A nanobody against a Bacteroidota nucleotidyl transferase domain protein

The starting design is a nanobody of 125 residues that sits against the helices and neighboring strands of its target, a polymerase nucleotidyl transferase domain-containing protein from Bacteroidota. All structures and binding outcomes here are computed, and none is measured.

Target sequence: MESLISNHLPEIKNLFKKYDVKEAYLFGSAARNDLKEDSDIDFLINFSNKSDFESYGNNYFDLLYALQDLLKRNVDLLAEETLSNPYLIESINQSKIQLI

Starting binder: QLQLQESGPGLVKPSETLSLTCTVSGGSISNYFVAWGWIRQPPGKGLEWIGHILVSGRTYYNPSLENRVTISVDTSKNQFSLKLSSVTAADTAVYYCARREPGISSGSRLGFDYRGQGTLVTVSS

Numbering is sequential along each chain and follows no antibody scheme. In CDR1, binder Y32 rests on target F53 and E54, F33 on target Y56 and G57, and A35 on target F61. CDR2 covers target F61 and Y65 and makes polar contacts with target N58 and D62. In CDR3, binder P102 lies against target Y60 and F61. Each variant is made from the best design so far, called the reference, and replaces it only if predicted to bind better.

For the binder carrying G107E, predicted association with the target is disfavored relative to the reference. The glycine backbone hydrogen bonds to target D76. The variant cannot be placed reliably, so repulsion between glutamate and that aspartate is only a possible explanation.

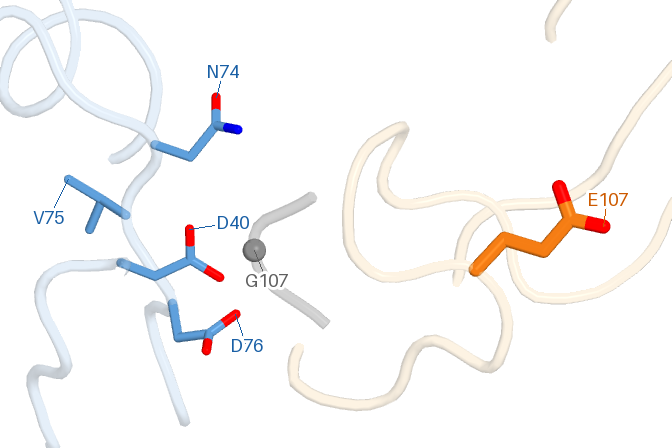
G107E laid onto the earlier design's pose, with the old residue gray, the new orange, and target D40, N74, V75 and D76 blue. In every panel, a dashed line is a polar contact in that particular model; the text follows the consensus of the predictions, so the two can differ.

Applied to this binder, P102A is predicted to be beneficial for binding, and it is kept. Alanine still contacts target Y60 and F61. The backbone of binder G103 gains hydrogen bonds to target Y60 and A79, while binder G107 loses its bond to target D76. Removing the proline ring probably lets the loop settle differently.

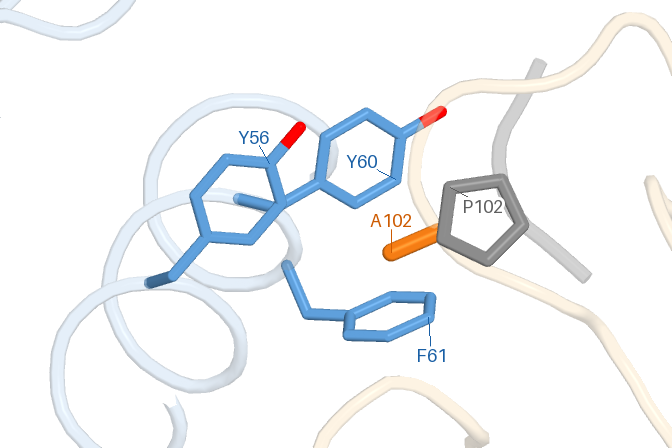
P102A beside target Y56, Y60 and F61.

When G103V is introduced into the reference, predicted binding declines. Glycine makes backbone hydrogen bonds to target Y60, A79 and T82, whereas valine only leans against them. A branched side chain may keep the backbone from approaching closely enough.

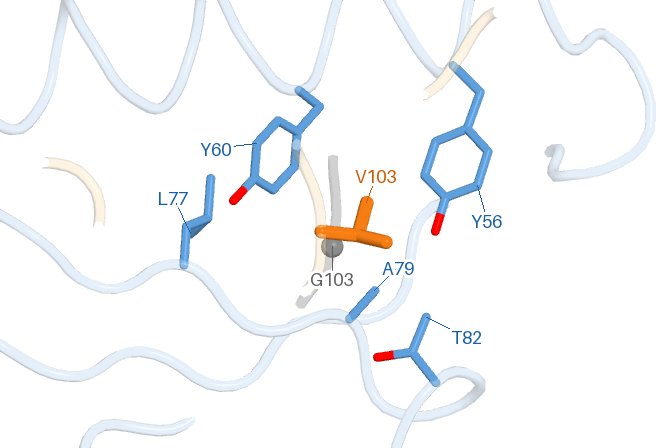
G103V among target Y60, A79 and T82.

With R100H, modelled association is on par with the reference. Both side chains lie against target F61, so this contact does not seem to require arginine.

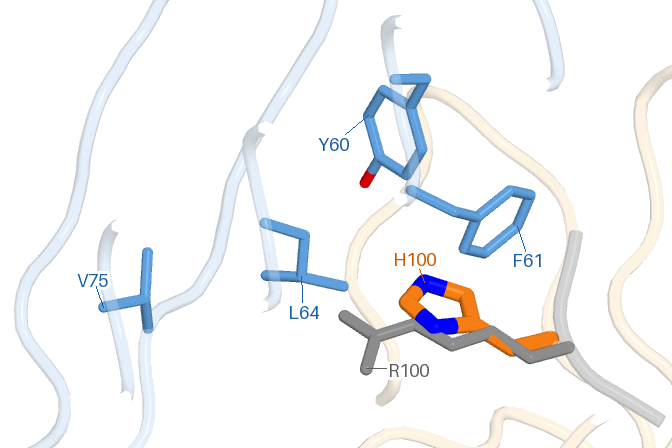
R100H near target Y60, F61 and L64.

G103V+R109Y is predicted to be detrimental to binding. Valine again gives up the glycine's hydrogen bonds, now touching only target T82. Binder position 109 loses its backbone bond to target N74, and tyrosine finds no lasting partner. G103V is unfavorable alone, so the effect of R109Y is unclear.

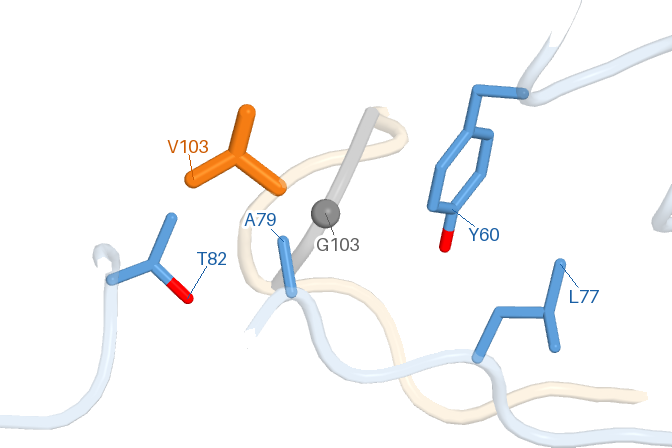
G103V with target Y60, L77, A79 and T82.

When F33Y+R58S is introduced, computed binding holds steady. Tyrosine keeps the contacts with target F53 and Y56. Serine trades arginine's salt bridge with target D62 for a hydrogen bond to target N58. The salt bridge may be dispensable, unless the two mutations offset each other.

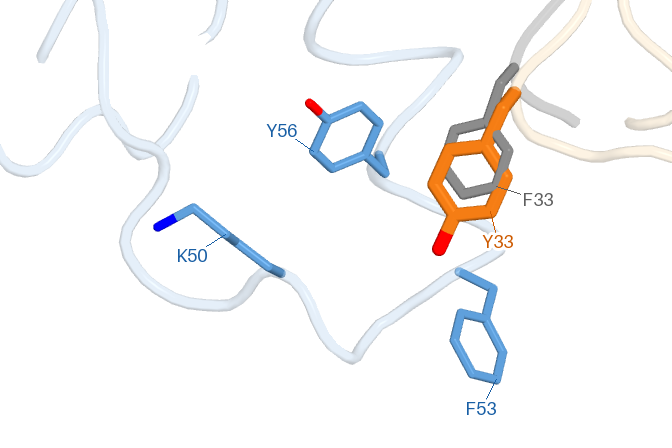
F33Y beside target K50, F53 and Y56.

For the binder carrying F33L+S106G, predicted association is favored over the reference, and both mutations carry forward. Leucine meets target F53 and Y56 as phenylalanine does, and binder position 106 still only grazes target D76. These contacts do not explain the gain or assign it to either mutation.

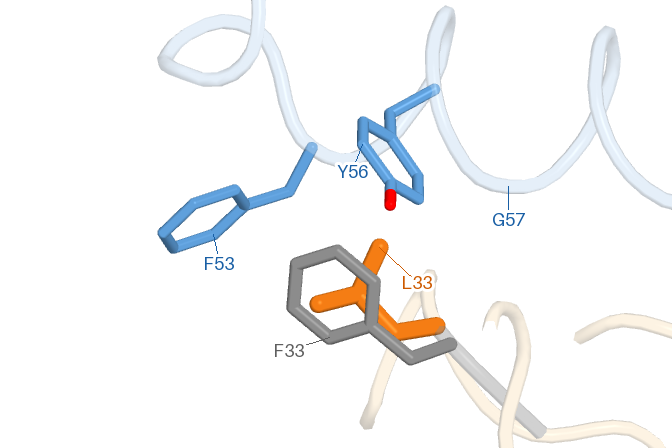
F33L beside target F53, Y56 and G57.

Applied to this binder, E101I is predicted to be neutral. Either residue only brushes target F61, which probably leaves little surface for a hydrophobic replacement to bury.

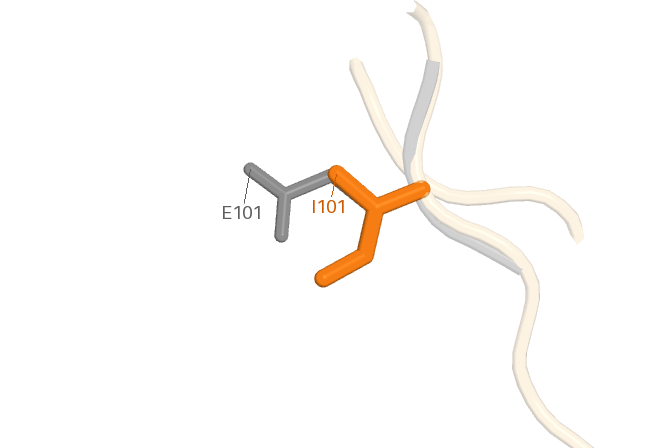
E101I, with no target residue close enough to draw.

When G57E enters the reference, modelled binding is essentially unchanged. This binder position has no stable contact with the target before or after.

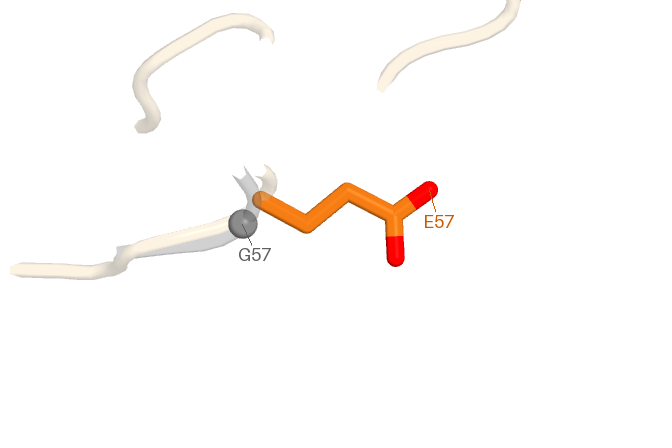
Binder G57E, with no target residue within drawing range.

With L54V+Y60I+R100E+A102I, predicted association is strongly disfavored. Valine keeps target F61 but loses N58. Binder I60 retains only target Y65, giving up F61 and the hydrogen bond to D62. Binder E100 and I102 both leave target F61. Uncovering that aromatic ring from three positions plausibly accounts for much of the loss, though no single mutation can be blamed.

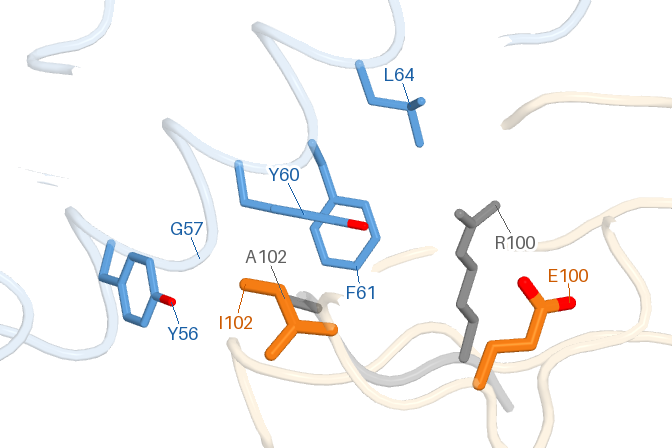
A102I and R100E near target Y56, Y60 and F61.

S30N+G57E+Y60H+I104T is predicted to benefit binding, and this variant becomes the reference. Binder N30 and E57 make no persistent target contact. Histidine preserves tyrosine's packing against target F61, D62 and Y65 and its hydrogen bond to D62, while threonine takes isoleucine's place against target T82. Binder L54 shifts from target N58 to target G57. With contacts so similar, the source of the gain is unresolved.

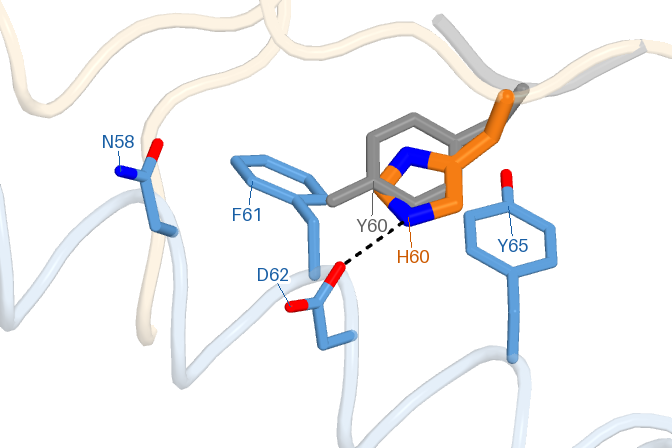
Binder Y60H among target N58, F61, D62 and Y65.

When L33M+H60Y is introduced, expected binding weakens. Both positions keep their partners, but binder L54 moves back to target N58, and binder H52 gains a hydrogen bond to target Y65. Methionine's flexibility or tyrosine's bulk could be responsible. Notice that an added hydrogen bond does not guarantee a better prediction.

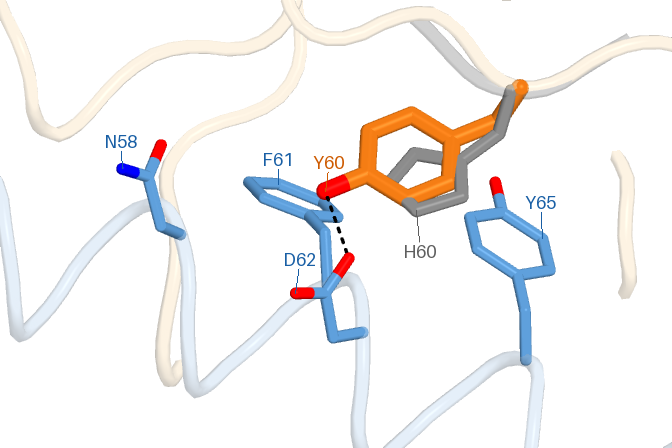
Binder H60Y beside target F61, D62 and Y65.

For the binder carrying Y32R, computed association is heavily disfavored. Tyrosine lies against target F53 and E54, while arginine keeps only E54 and forms no salt bridge with it. This single mutation suggests that aromatic packing against target F53 matters greatly.

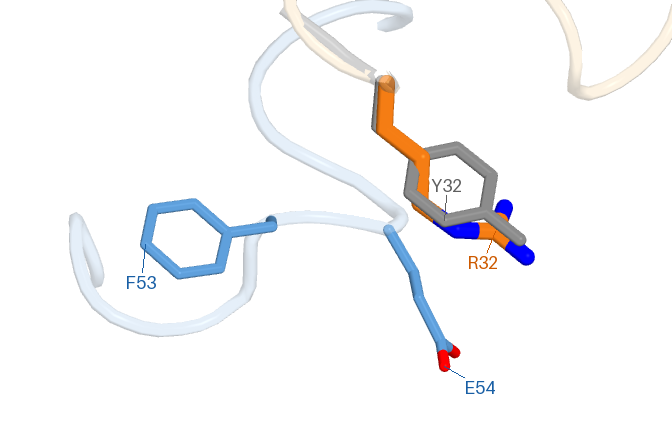
Y32R next to target F53 and E54.

Applied to this binder, S56Y is predicted to be very detrimental. Contact with target E54 survives, but the hydrogen bond to target N58 disappears. Tyrosine also has a hydroxyl, but its ring probably holds that group too far out to do serine's job.

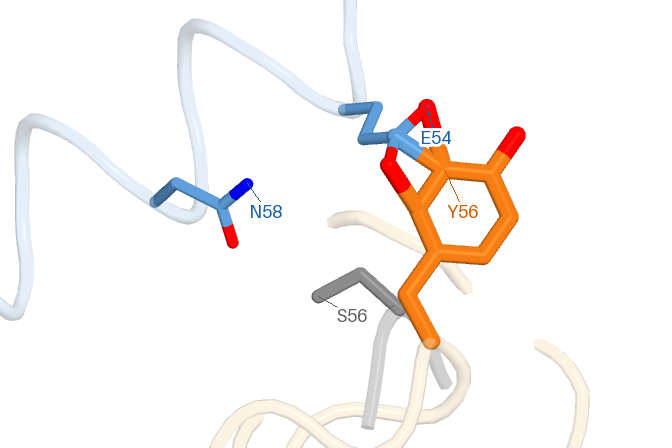
Binder S56Y next to target E54 and N58.

When H60M is placed in the reference, predicted binding declines. Methionine touches target D62 and Y65, yet loses both the contact with target F61 and the hydrogen bond to D62. The site appears to prefer a ring that can also donate a hydrogen bond.

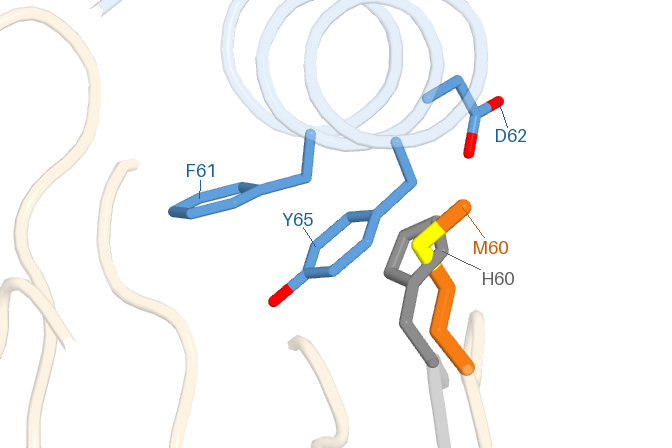
Binder H60M with target F61, D62 and Y65.

With H60Y+T104I, modelled association is less favorable than for the reference. Both reversions keep their direct contacts, but binder R100 loses a hydrogen bond to target Y60, and binder A102 parts from target Y56. This supports H60 and T104 as a pair without separating their effects.

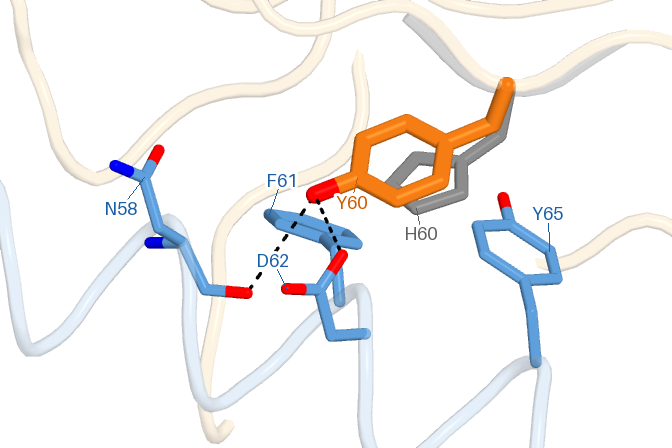
Binder H60Y near target N58, F61, D62 and Y65.

Y32S+L33F+A35L+H60Y is predicted to harm binding greatly. Serine replaces tyrosine's packing against target F53 and E54 with a hydrogen bond to the F53 backbone. The other three positions keep most of their partners, but binder W49 stops packing against target Y65, and binder H52 against target F61 and Y65. The missing ring at binder position 32 echoes Y32R, although crowding by the larger residues could also contribute.

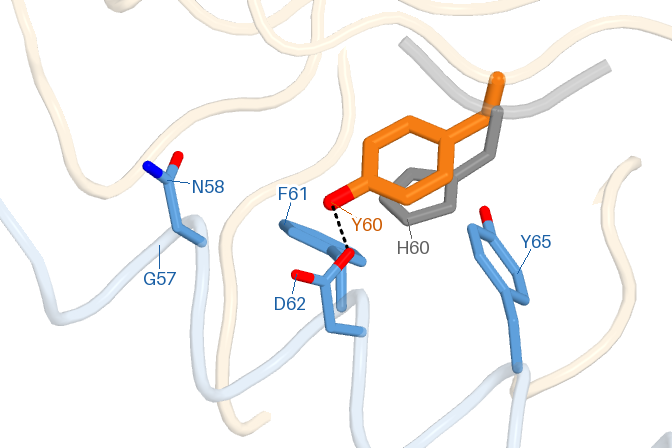
Binder H60Y amid target G57, N58, F61, D62 and Y65.

When S105R is introduced, computed binding holds steady. Serine scarcely reaches target D76 and L78, whereas arginine lies against both and forms a salt bridge with D76. The cost of ordering and desolvating a long, charged side chain may cancel that gain.

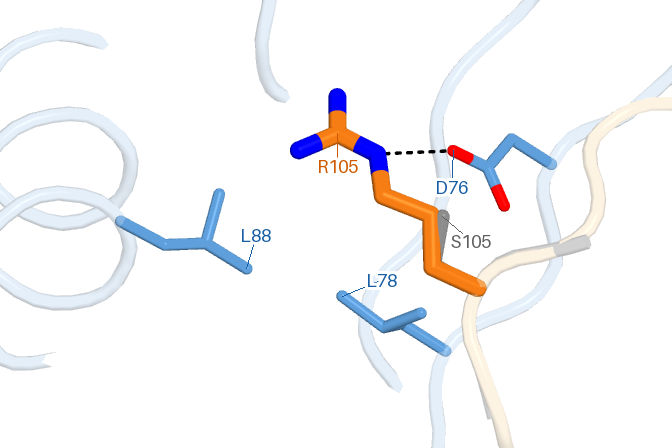
S105R near target D76, L78 and L88.

For the binder carrying L33W+G106H, predicted association falls far below the reference. Tryptophan still meets target F53 and Y56, and histidine, like glycine, only skims target D76. Binder R100 loses its bond to target Y60, and binder A102 its contact with target Y56. Added bulk at either mutated position may displace CDR3.

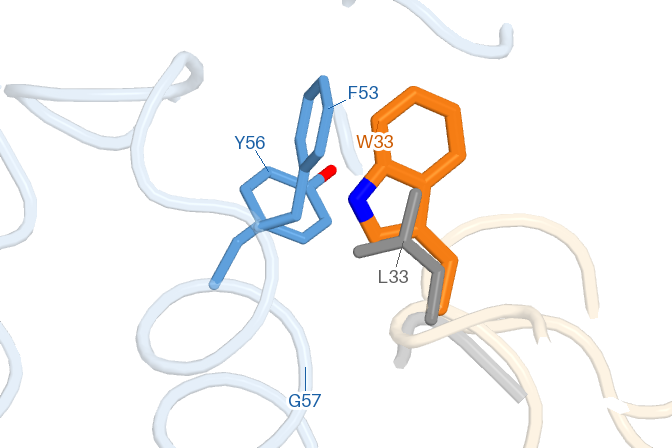
L33W beside target F53, Y56 and G57.

The best design overall carries S30N+F33L+G57E+Y60H+P102A+I104T+S106G. It is predicted to bind far better than the start, and its interface is modelled with confidence.

Final binder: QLQLQESGPGLVKPSETLSLTCTVSGGSINNYLVAWGWIRQPPGKGLEWIGHILVSERTHYNPSLENRVTISVDTSKNQFSLKLSSVTAADTAVYYCARREAGTSGGSRLGFDYRGQGTLVTVSS

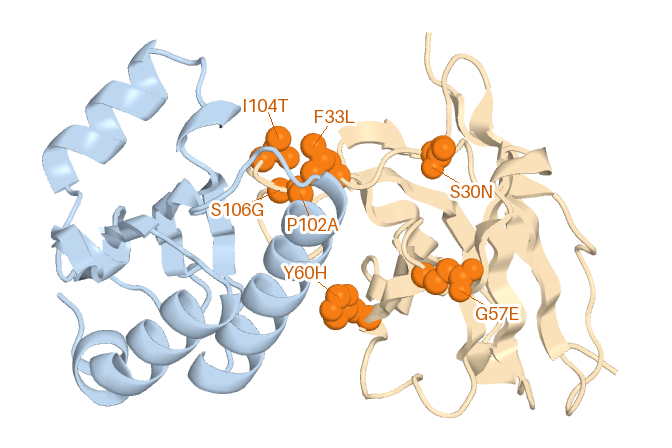
The final complex, with the target pale blue, the binder pale orange, and side chains that differ from the start as orange spheres.

The predictions favor a binder that covers the aromatic residues of the target's helical face. Binder A35, H52, L54, H60, R100 and A102 surround target F61, while binder W49, H52 and H60 cover target Y65. On the binder, the favored choices are an aromatic ring at 32 for target F53, a small hydrogen bonding residue at 56 for target N58, and a polar ring at 60 for target D62. In CDR3, alanine at 102 and glycine at 103 appear to let the backbone bond to target A79 and T82. Binder L33, H60, T104 and G106 belong to the best combination, though each arrives together with other mutations.

The predictions argue against removing the ring at binder position 32, enlarging 56 or 103, adding bulk at 33 and 106 together, placing glutamate at 107, or uncovering target F61. A new salt bridge from binder position 105 brings no predicted gain, so close fit and well placed hydrogen bonds look like the better priorities.